# A minibinder for a Paenibacillaceae helix-turn-helix domain-containing protein

Target sequence: MSDRIYVKFYVDAVRSGLVADMGAERFQTLAVIASYMDANGRCFPSQETIAAALGIRRENANKRVKSLLAYKWRGRPVVTAERRRGRTEYTIDTEICFGMF

Starting binder sequence: GMSIAEILREALEKMPPAKVRLLERQFERAVKRGDTTPFADFLLGRSAGFLRAGGEPELAERLIEASDEELVEAFREYLASQ

Predicted structure:
């Protein structure tokens, strides 16, 4: 088995124009969140974890996450969030940009 | 009911052994770096995912409610028991 942990990135995200439309900041933020997902696209990275992974302050990471959560591609969110007792659960749409094996 | 440590052990037993070994390596790296928060977040996502897939969504909810510190301590206890 591979010694690395990875997720799929669909080349069609590039070919369809999704990557260009969402922009660099949203794409980077999506990649960070997706790096924590399970097989169904669910994950729980804290705002502190996201900020550290992006190399920015927490308040700026919060703005980037809000922008990403508001984004829709062809009427569909690329990621959604639900508040759970002291955590945020993110659900990645695993069919449009990043997916699991 | 079950403790967080017992629930985490059940989640790890549902994982392929190779994935558990990857978690062990990630934990070692996190400890050496002095910051286990990203590891706790990753551990939670994977553990909850395997519990849900294995028909234990209520146990997954228990892990989601646990703190990062409880998750890291539970994983440390698991390693000590191997």
């Amino acid at each position: 088995m591979s010694d690395r942990i990875y997720v799929k990135f669909y080349v069609d995200a590039v070919r369809s124009g999704l990557v260009a439309d969402m922009g660099a900041e949203r794409f980077q933020t999506l990649a960070v969140i997706a790096s924590y997902m399970d097989a169904n696209g669910r994950c729980f990275p804290s705002q502190e974890t996201i900020a550290a992974a992006l190399g920015i302050r927490r308040e700026n990471a919060n703005k980037r996450v809000k922008s990403l959560l508001a984004y829709k591609w062809r009427g569909r969110p690329v990621v959604t969030a639900e508040r759970r007792r002291g955590r945020t659960e993110y659900t990645i749409d695993t069919e449009i940009c990043f997916g699991m094996f | 009911g079950m403790s967080i440590a017992e629930i985490l052990r059940e989640a790890l037993e549902k994982m392929p052994p190779a994935k558990v070994r990857l978690l062990e390596r990630q934990f070692e790296r996190a400890v050496k770096r002095g910051d286990t928060t990203p590891f706790a977040d990753f551990l939670l996502g994977r553990s909850a995912g395997f519990l849900r897939a294995g028909g234990e969504p209520e146990l997954a909810e228990r892990l989601i409610e646990a703190s990062d510190e409880e998750l890291v301590e539970a994983f440390r206890e698991y390693l000590a028991s191997q």

The site combines target helices (Tyr36, Thr49), loops (Asp3, Ile5, Phe44 to Ser46) and strands rich in charge (Arg42, Arg84, Arg87, Glu89). The 82-residue binder meets it mainly through helices 2 to 4. All structures and binding outcomes here are computed, not measured.

## 1. Pro38→Phe and Leu44→Phe

In the binder's helix 3, Pro38 grazes the target's Tyr36 and Thr49, while Leu44 rests against its Phe44 and Arg87. Together, these changes are predicted to weaken binding greatly relative to the starting design. No reliable bound arrangement emerges. The rings may crowd the interface, but neither can be singled out.

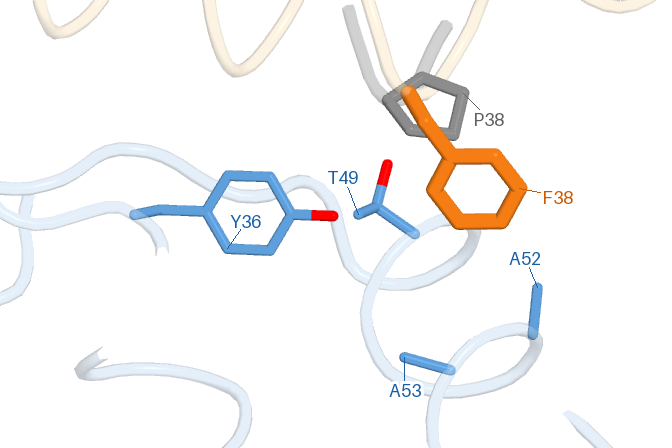
Pro38→Phe near the target's Tyr36 and Thr49, with the old side chain gray, the new one orange and target residues blue. These views use one predicted model apiece and draw its polar contacts as dashes; a bond that most other predictions lack is treated as absent in the text.

## 2. Pro38→His and Phe42→His

This design replaces Pro38 along with Phe42, a helix 3 residue lying against the target's Ile5 and Tyr36. Carrying both histidines, the binder is expected to be far weaker than the starting design. Its position on the target becomes uncertain. Added bulk at 38, reduced hydrophobicity at 42, or both could be responsible.

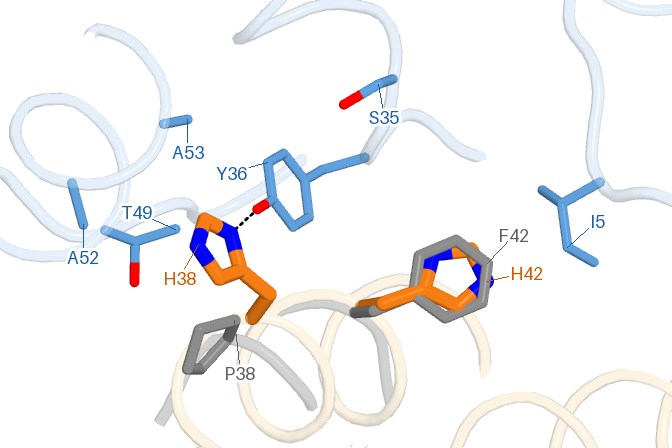
Pro38→His and Phe42→His with the target's Ile5, Tyr36 and Thr49.

## 3. Phe42→Tyr

This change adds a hydroxyl to the binder ring that meets the target's Ile5 and Tyr36. Predicted engagement remains about steady, and the starting design stays. Tyrosine keeps both contacts, suggesting that the ring does the work and the hydroxyl adds little.

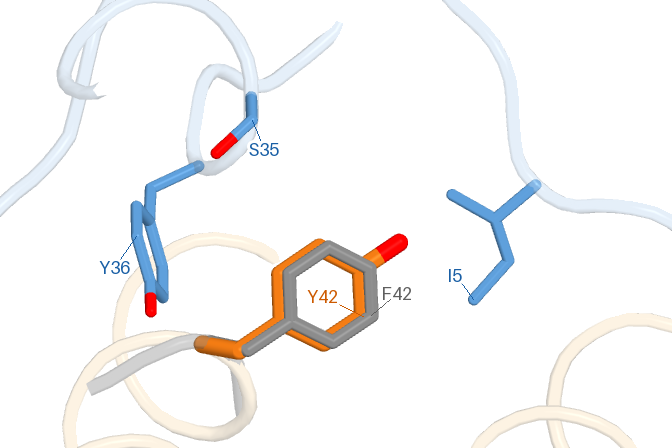
Phe42→Tyr beside the target's Ile5 and Tyr36.

## 4. Ile64→Pro

The binder's Ile64, in helix 4, lies against the target's Phe44 and Arg84 and hydrogen-bonds through its backbone to Arg87. Proline is predicted to leave the binder holding less tightly, so it is dropped.

The Phe44 contact and hydrogen bond survive, but the Arg84 contact goes, as do salt bridges from the binder's Arg25 and Arg52 to the target's Asp3 and Glu89. Proline may distort the helix enough to shift the wider interface.

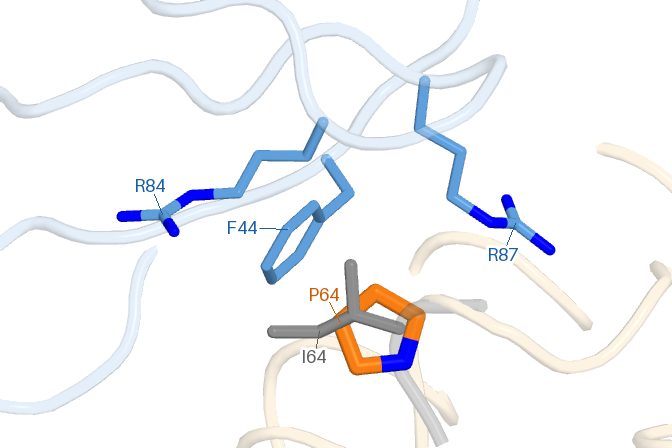
Ile64→Pro with the target's Phe44, Arg84 and Arg87.

## 5. Arg46→Gln

Arg46, in the binder's helix 3, only brushes the target's Ile5, Met37 and Met100. The glutamine variant is predicted to be a better binder and becomes the best design so far. Gln46 hydrogen-bonds to the backbone of the target's Met37. A shorter, neutral amide probably suits this spot because it replaces a loosely placed charge with a defined interaction.

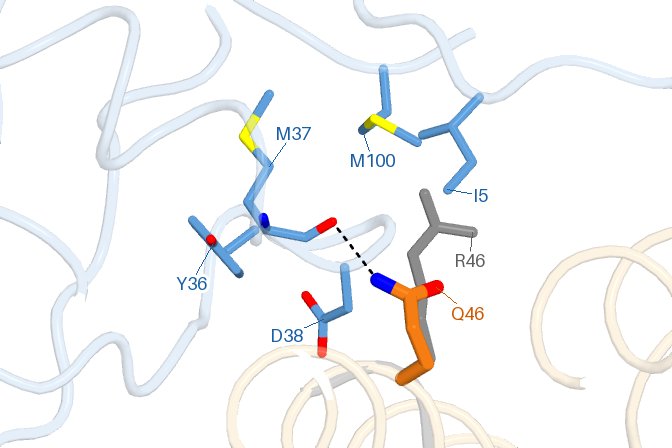
Arg46→Gln near the target's Tyr36, Met37 and Asp38.

## 6. Arg52→Leu

The binder's Arg52, in helix 3, forms a salt bridge with the target's Glu89 while sitting close to the like charges of Arg42 and Arg84. In the calculations, leucine weakens binding sharply and is not kept.

Leu52 merely grazes the target's Arg42, although the binder's Glu65 gains contact with Arg85. The lost bridge seems to be worth more than any relief from repulsion.

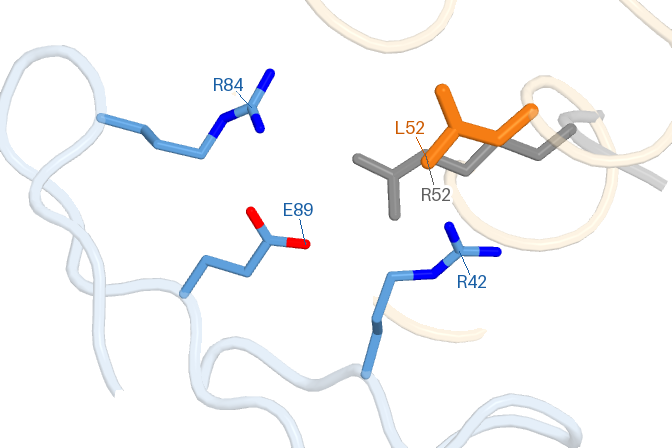
Arg52→Leu among the target's Arg42, Arg84 and Glu89.

## 7. Pro38→Tyr

The binder's Pro38, in light contact with the target's Tyr36 and Thr49, now changes alone. Tyrosine strongly disfavors predicted binding and is set aside.

The new ring does lie against the target's Tyr36, so the contacts alone do not explain the loss. Every ring tried here accompanies a large decline, which suggests a need for proline's compact shape or backbone restraint.

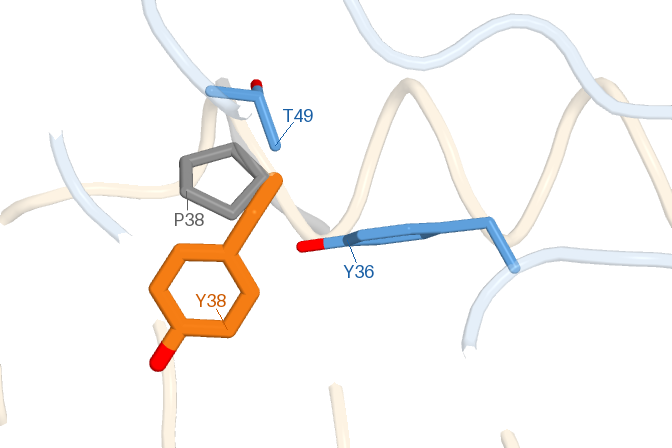
Pro38→Tyr beside the target's Tyr36 and Thr49.

## 8. Gln46→Leu and Asp68→Tyr

The binder's Gln46 hydrogen-bonds to the target's Met37 backbone, and Asp68, in helix 5, pairs with the target's Arg87. With both changes, the binder is expected to be much weaker than the best design so far. It has no dependable placement. Leucine's side chain cannot hydrogen-bond and tyrosine lacks the negative charge, but their separate costs are unknown.

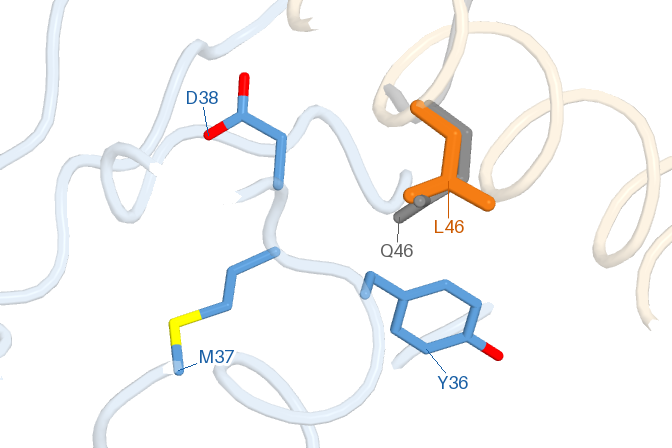
Gln46→Leu near the target's Tyr36, Met37 and Asp38.

## 9. Phe42→Leu

Here an aliphatic side chain replaces the binder ring spanning the target's Ile5 and Tyr36. Modelled engagement fades greatly, and phenylalanine stays.

Leucine retains the Tyr36 contact but loses Ile5, while the binder's Glu65 again picks up the target's Arg85. Since tyrosine is tolerated, position 42 probably needs a broad aromatic ring that reaches both partners.

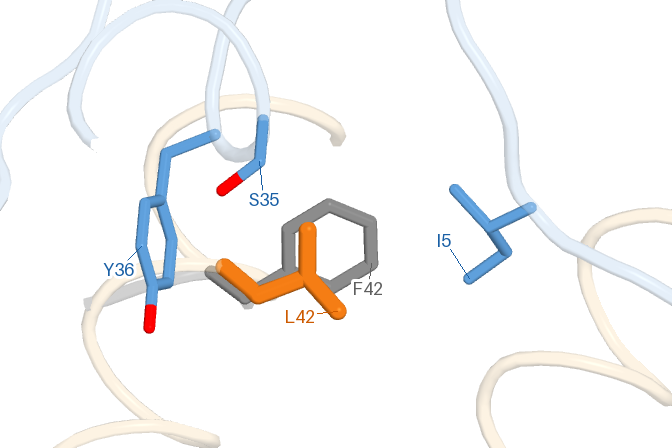
Phe42→Leu with the target's Ile5 and Tyr36.

## 10. Arg25→Lys

In the best design so far, Arg25 of helix 2 only skims the target's Ser2 and Asp3. Lysine is predicted to leave the binder holding about as tightly, and is not adopted. It makes no lasting target contact, so the arginine's initial salt bridge to Asp3 appears dispensable by this stage.

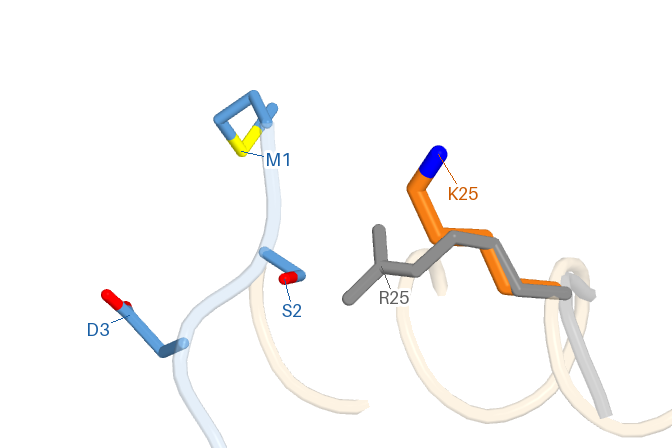
Arg25→Lys near the target's Met1, Ser2 and Asp3.

## 11. Ala48→Trp

Ala48, in the binder's helix 3, lightly meets the target's Phe44. The tryptophan variant is predicted to be a worse binder than the best design so far.

Trp48 lies against the target's Arg42 and Phe44, and the binder's Glu65 reaches Arg85. However, the binder's Arg52 leaves its charged neighbors and loses the bridge to the target's Glu89. The bulky ring probably displaces an interaction more valuable than those it adds.

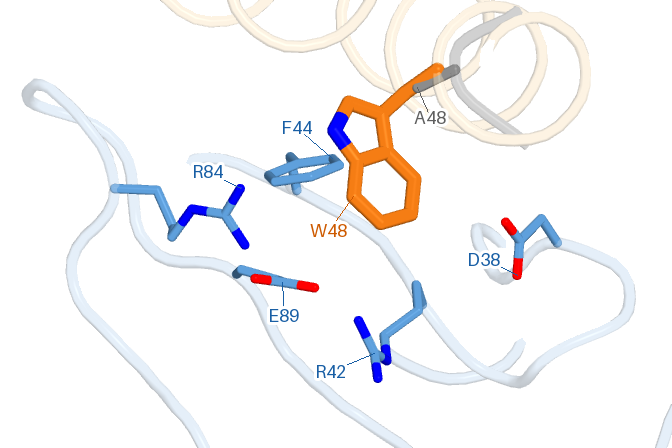
Ala48→Trp among the target's Arg42, Phe44, Arg84 and Glu89.

## 12. Glu61→Met

The binder's Glu61, in helix 4, makes a salt bridge with the target's Arg84. Methionine leaves computed binding essentially unchanged, and glutamate is retained. Met61 rests against the same arginine, whose long side chain offers nonpolar surface as well as charge. That contact may offset the lost bridge.

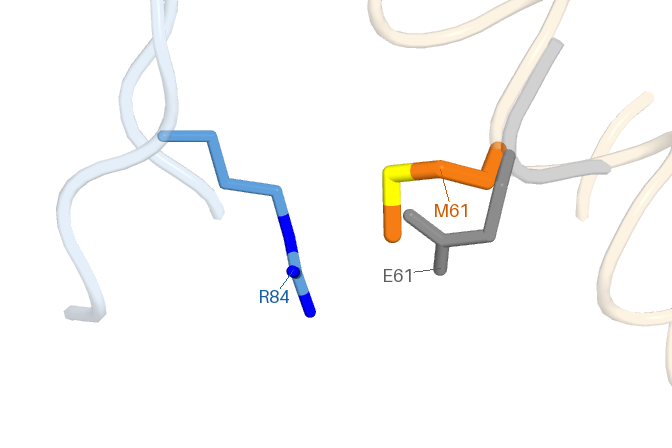
Glu61→Met beside the target's Arg84.

## 13. Asp41→Gly and Arg52→Ala

Asp41, in the binder's helix 3, nestles against the target's Tyr36, Phe44 and Pro45. It hydrogen-bonds to Thr49 and to the side chain and backbone of Ser46, and pairs with Arg87. The binder's Arg52 bridges to the target's Glu89.

Together, the changes strongly disfavor predicted binding and are discarded. No convincing complex forms. Both remove polar interactions, and glycine may loosen the helix. Because replacing Arg52 alone is already costly, Asp41's share cannot be judged.

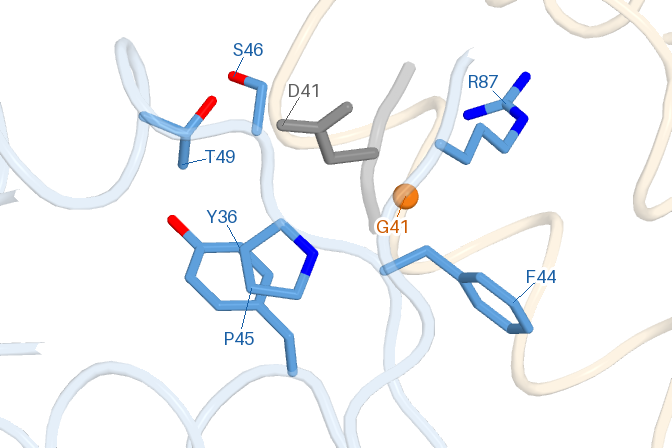
Asp41→Gly with the target's Tyr36, Phe44, Pro45, Ser46, Thr49 and Arg87.

## 14. Leu22→His

Leu22, in the binder's helix 2, sits against the target's Ile5. Carrying histidine, the binder is predicted to be stronger, making it the best design so far.

His22 keeps the Ile5 contact. Elsewhere, the binder's Arg21 meets the target's Asp3, and Gln46 gains a hydrogen bond to the target's Tyr36 backbone. The benefit may therefore come indirectly, from a small adjustment in fit.

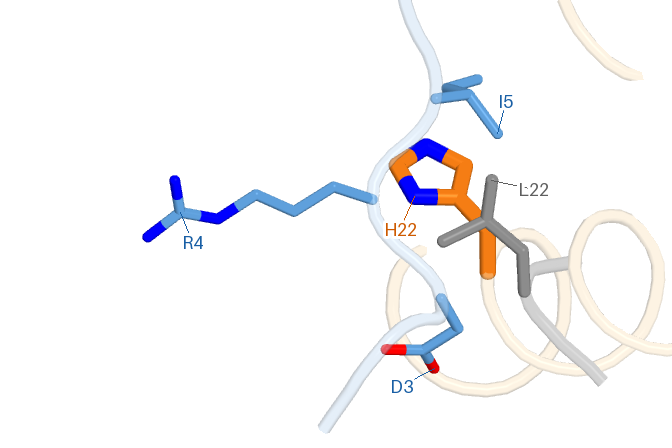
Leu22→His near the target's Asp3, Arg4 and Ile5.

## 15. Lys19→Leu and Thr37→Glu

The binder's Lys19, in helix 2, grazes the target's Ile5 and Met100, while Thr37, in helix 3, brushes its Ser46 and Thr49. Predicted engagement intensifies, and both changes are carried forward.

Leu19 settles against the target's Ile5, and Glu37 hydrogen-bonds to its Ser46. These gains seem to outweigh Glu37's proximity to the target's like-charged Glu48 and the loss of Gln46's bond to the target's Tyr36 backbone. Neither change can be credited alone.

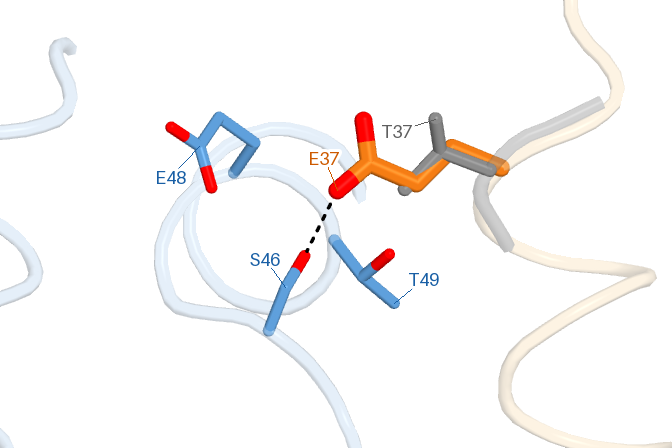
Thr37→Glu with the target's Ser46, Glu48 and Thr49.

## 16. Arg52→Asp and Ser67→Asp

The binder's Arg52 pairs with the target's Glu89 near Arg42 and Arg84, and Ser67, in a binder loop, skims the target's Arg87. These changes are predicted to leave the binder holding less tightly and are not kept.

Asp52 forms a salt bridge with the target's Arg42, while Asp67 still only skims Arg87. The new bridge may be an incomplete substitute for the one to Glu89, although Asp67 could also contribute to the decline.

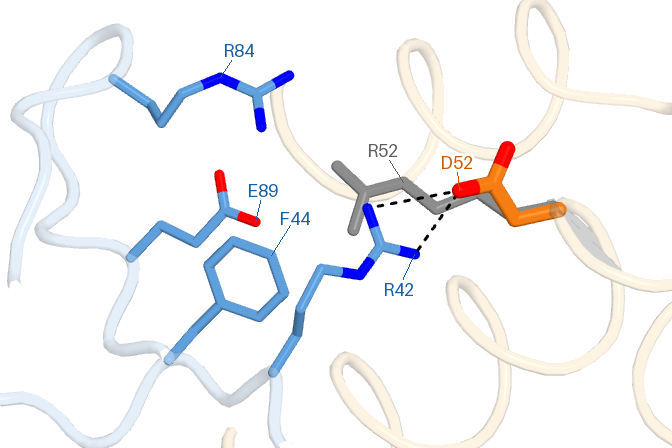
Arg52→Asp among the target's Arg42, Phe44, Arg84 and Glu89.

## What the target wants from a binder

The best overall is design 15, which carries Lys19→Leu, Leu22→His, Thr37→Glu and Arg46→Gln. Its interface is confidently modelled, and its predicted binding is far better than at the start.

Final binder sequence: GMSIAEILREALEKMPPALVRHLERQFERAVKRGDTEPFADFLLGQSAGFLRAGGEPELAERLIEASDEELVEAFREYLASQ

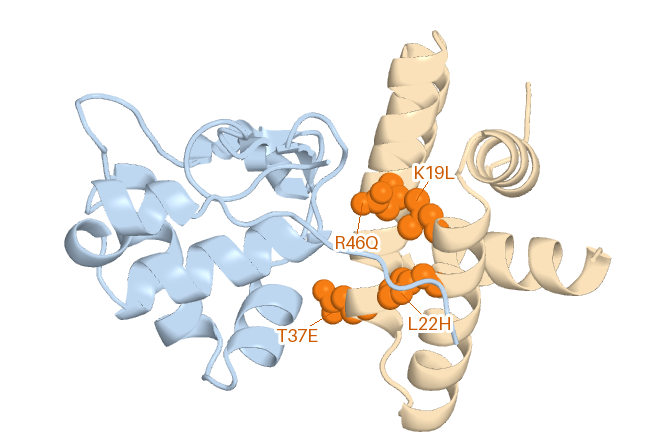
The final complex, with the target pale blue, the binder pale orange and side chains differing from the start as orange spheres.

The predictions favor a binder built around helix 3. Phenylalanine or tyrosine at 42 spans the target's Ile5 and Tyr36, glutamine at 46 bonds to its Met37 backbone, and arginine at 52 reaches its Glu89. In helix 2, histidine at 22 is favored beside the target's Ile5. Leucine at 19 and glutamate at 37, tested only together, add contacts with the target's Ile5 and Ser46.

Asp41 ties the binder to the target's Ser46 and Thr49, Leu44 and Ile64 cover its Phe44, and Asp68 pairs with its Arg87. Of these, only Ile64 is tested alone. Positions 25 and 61 appear more forgiving, accepting lysine and methionine respectively.

The predictions argue against large rings at 38 or 48, leucine at 42, proline at 64, and any change that sacrifices the salt bridge between the binder's Arg52 and the target's Glu89.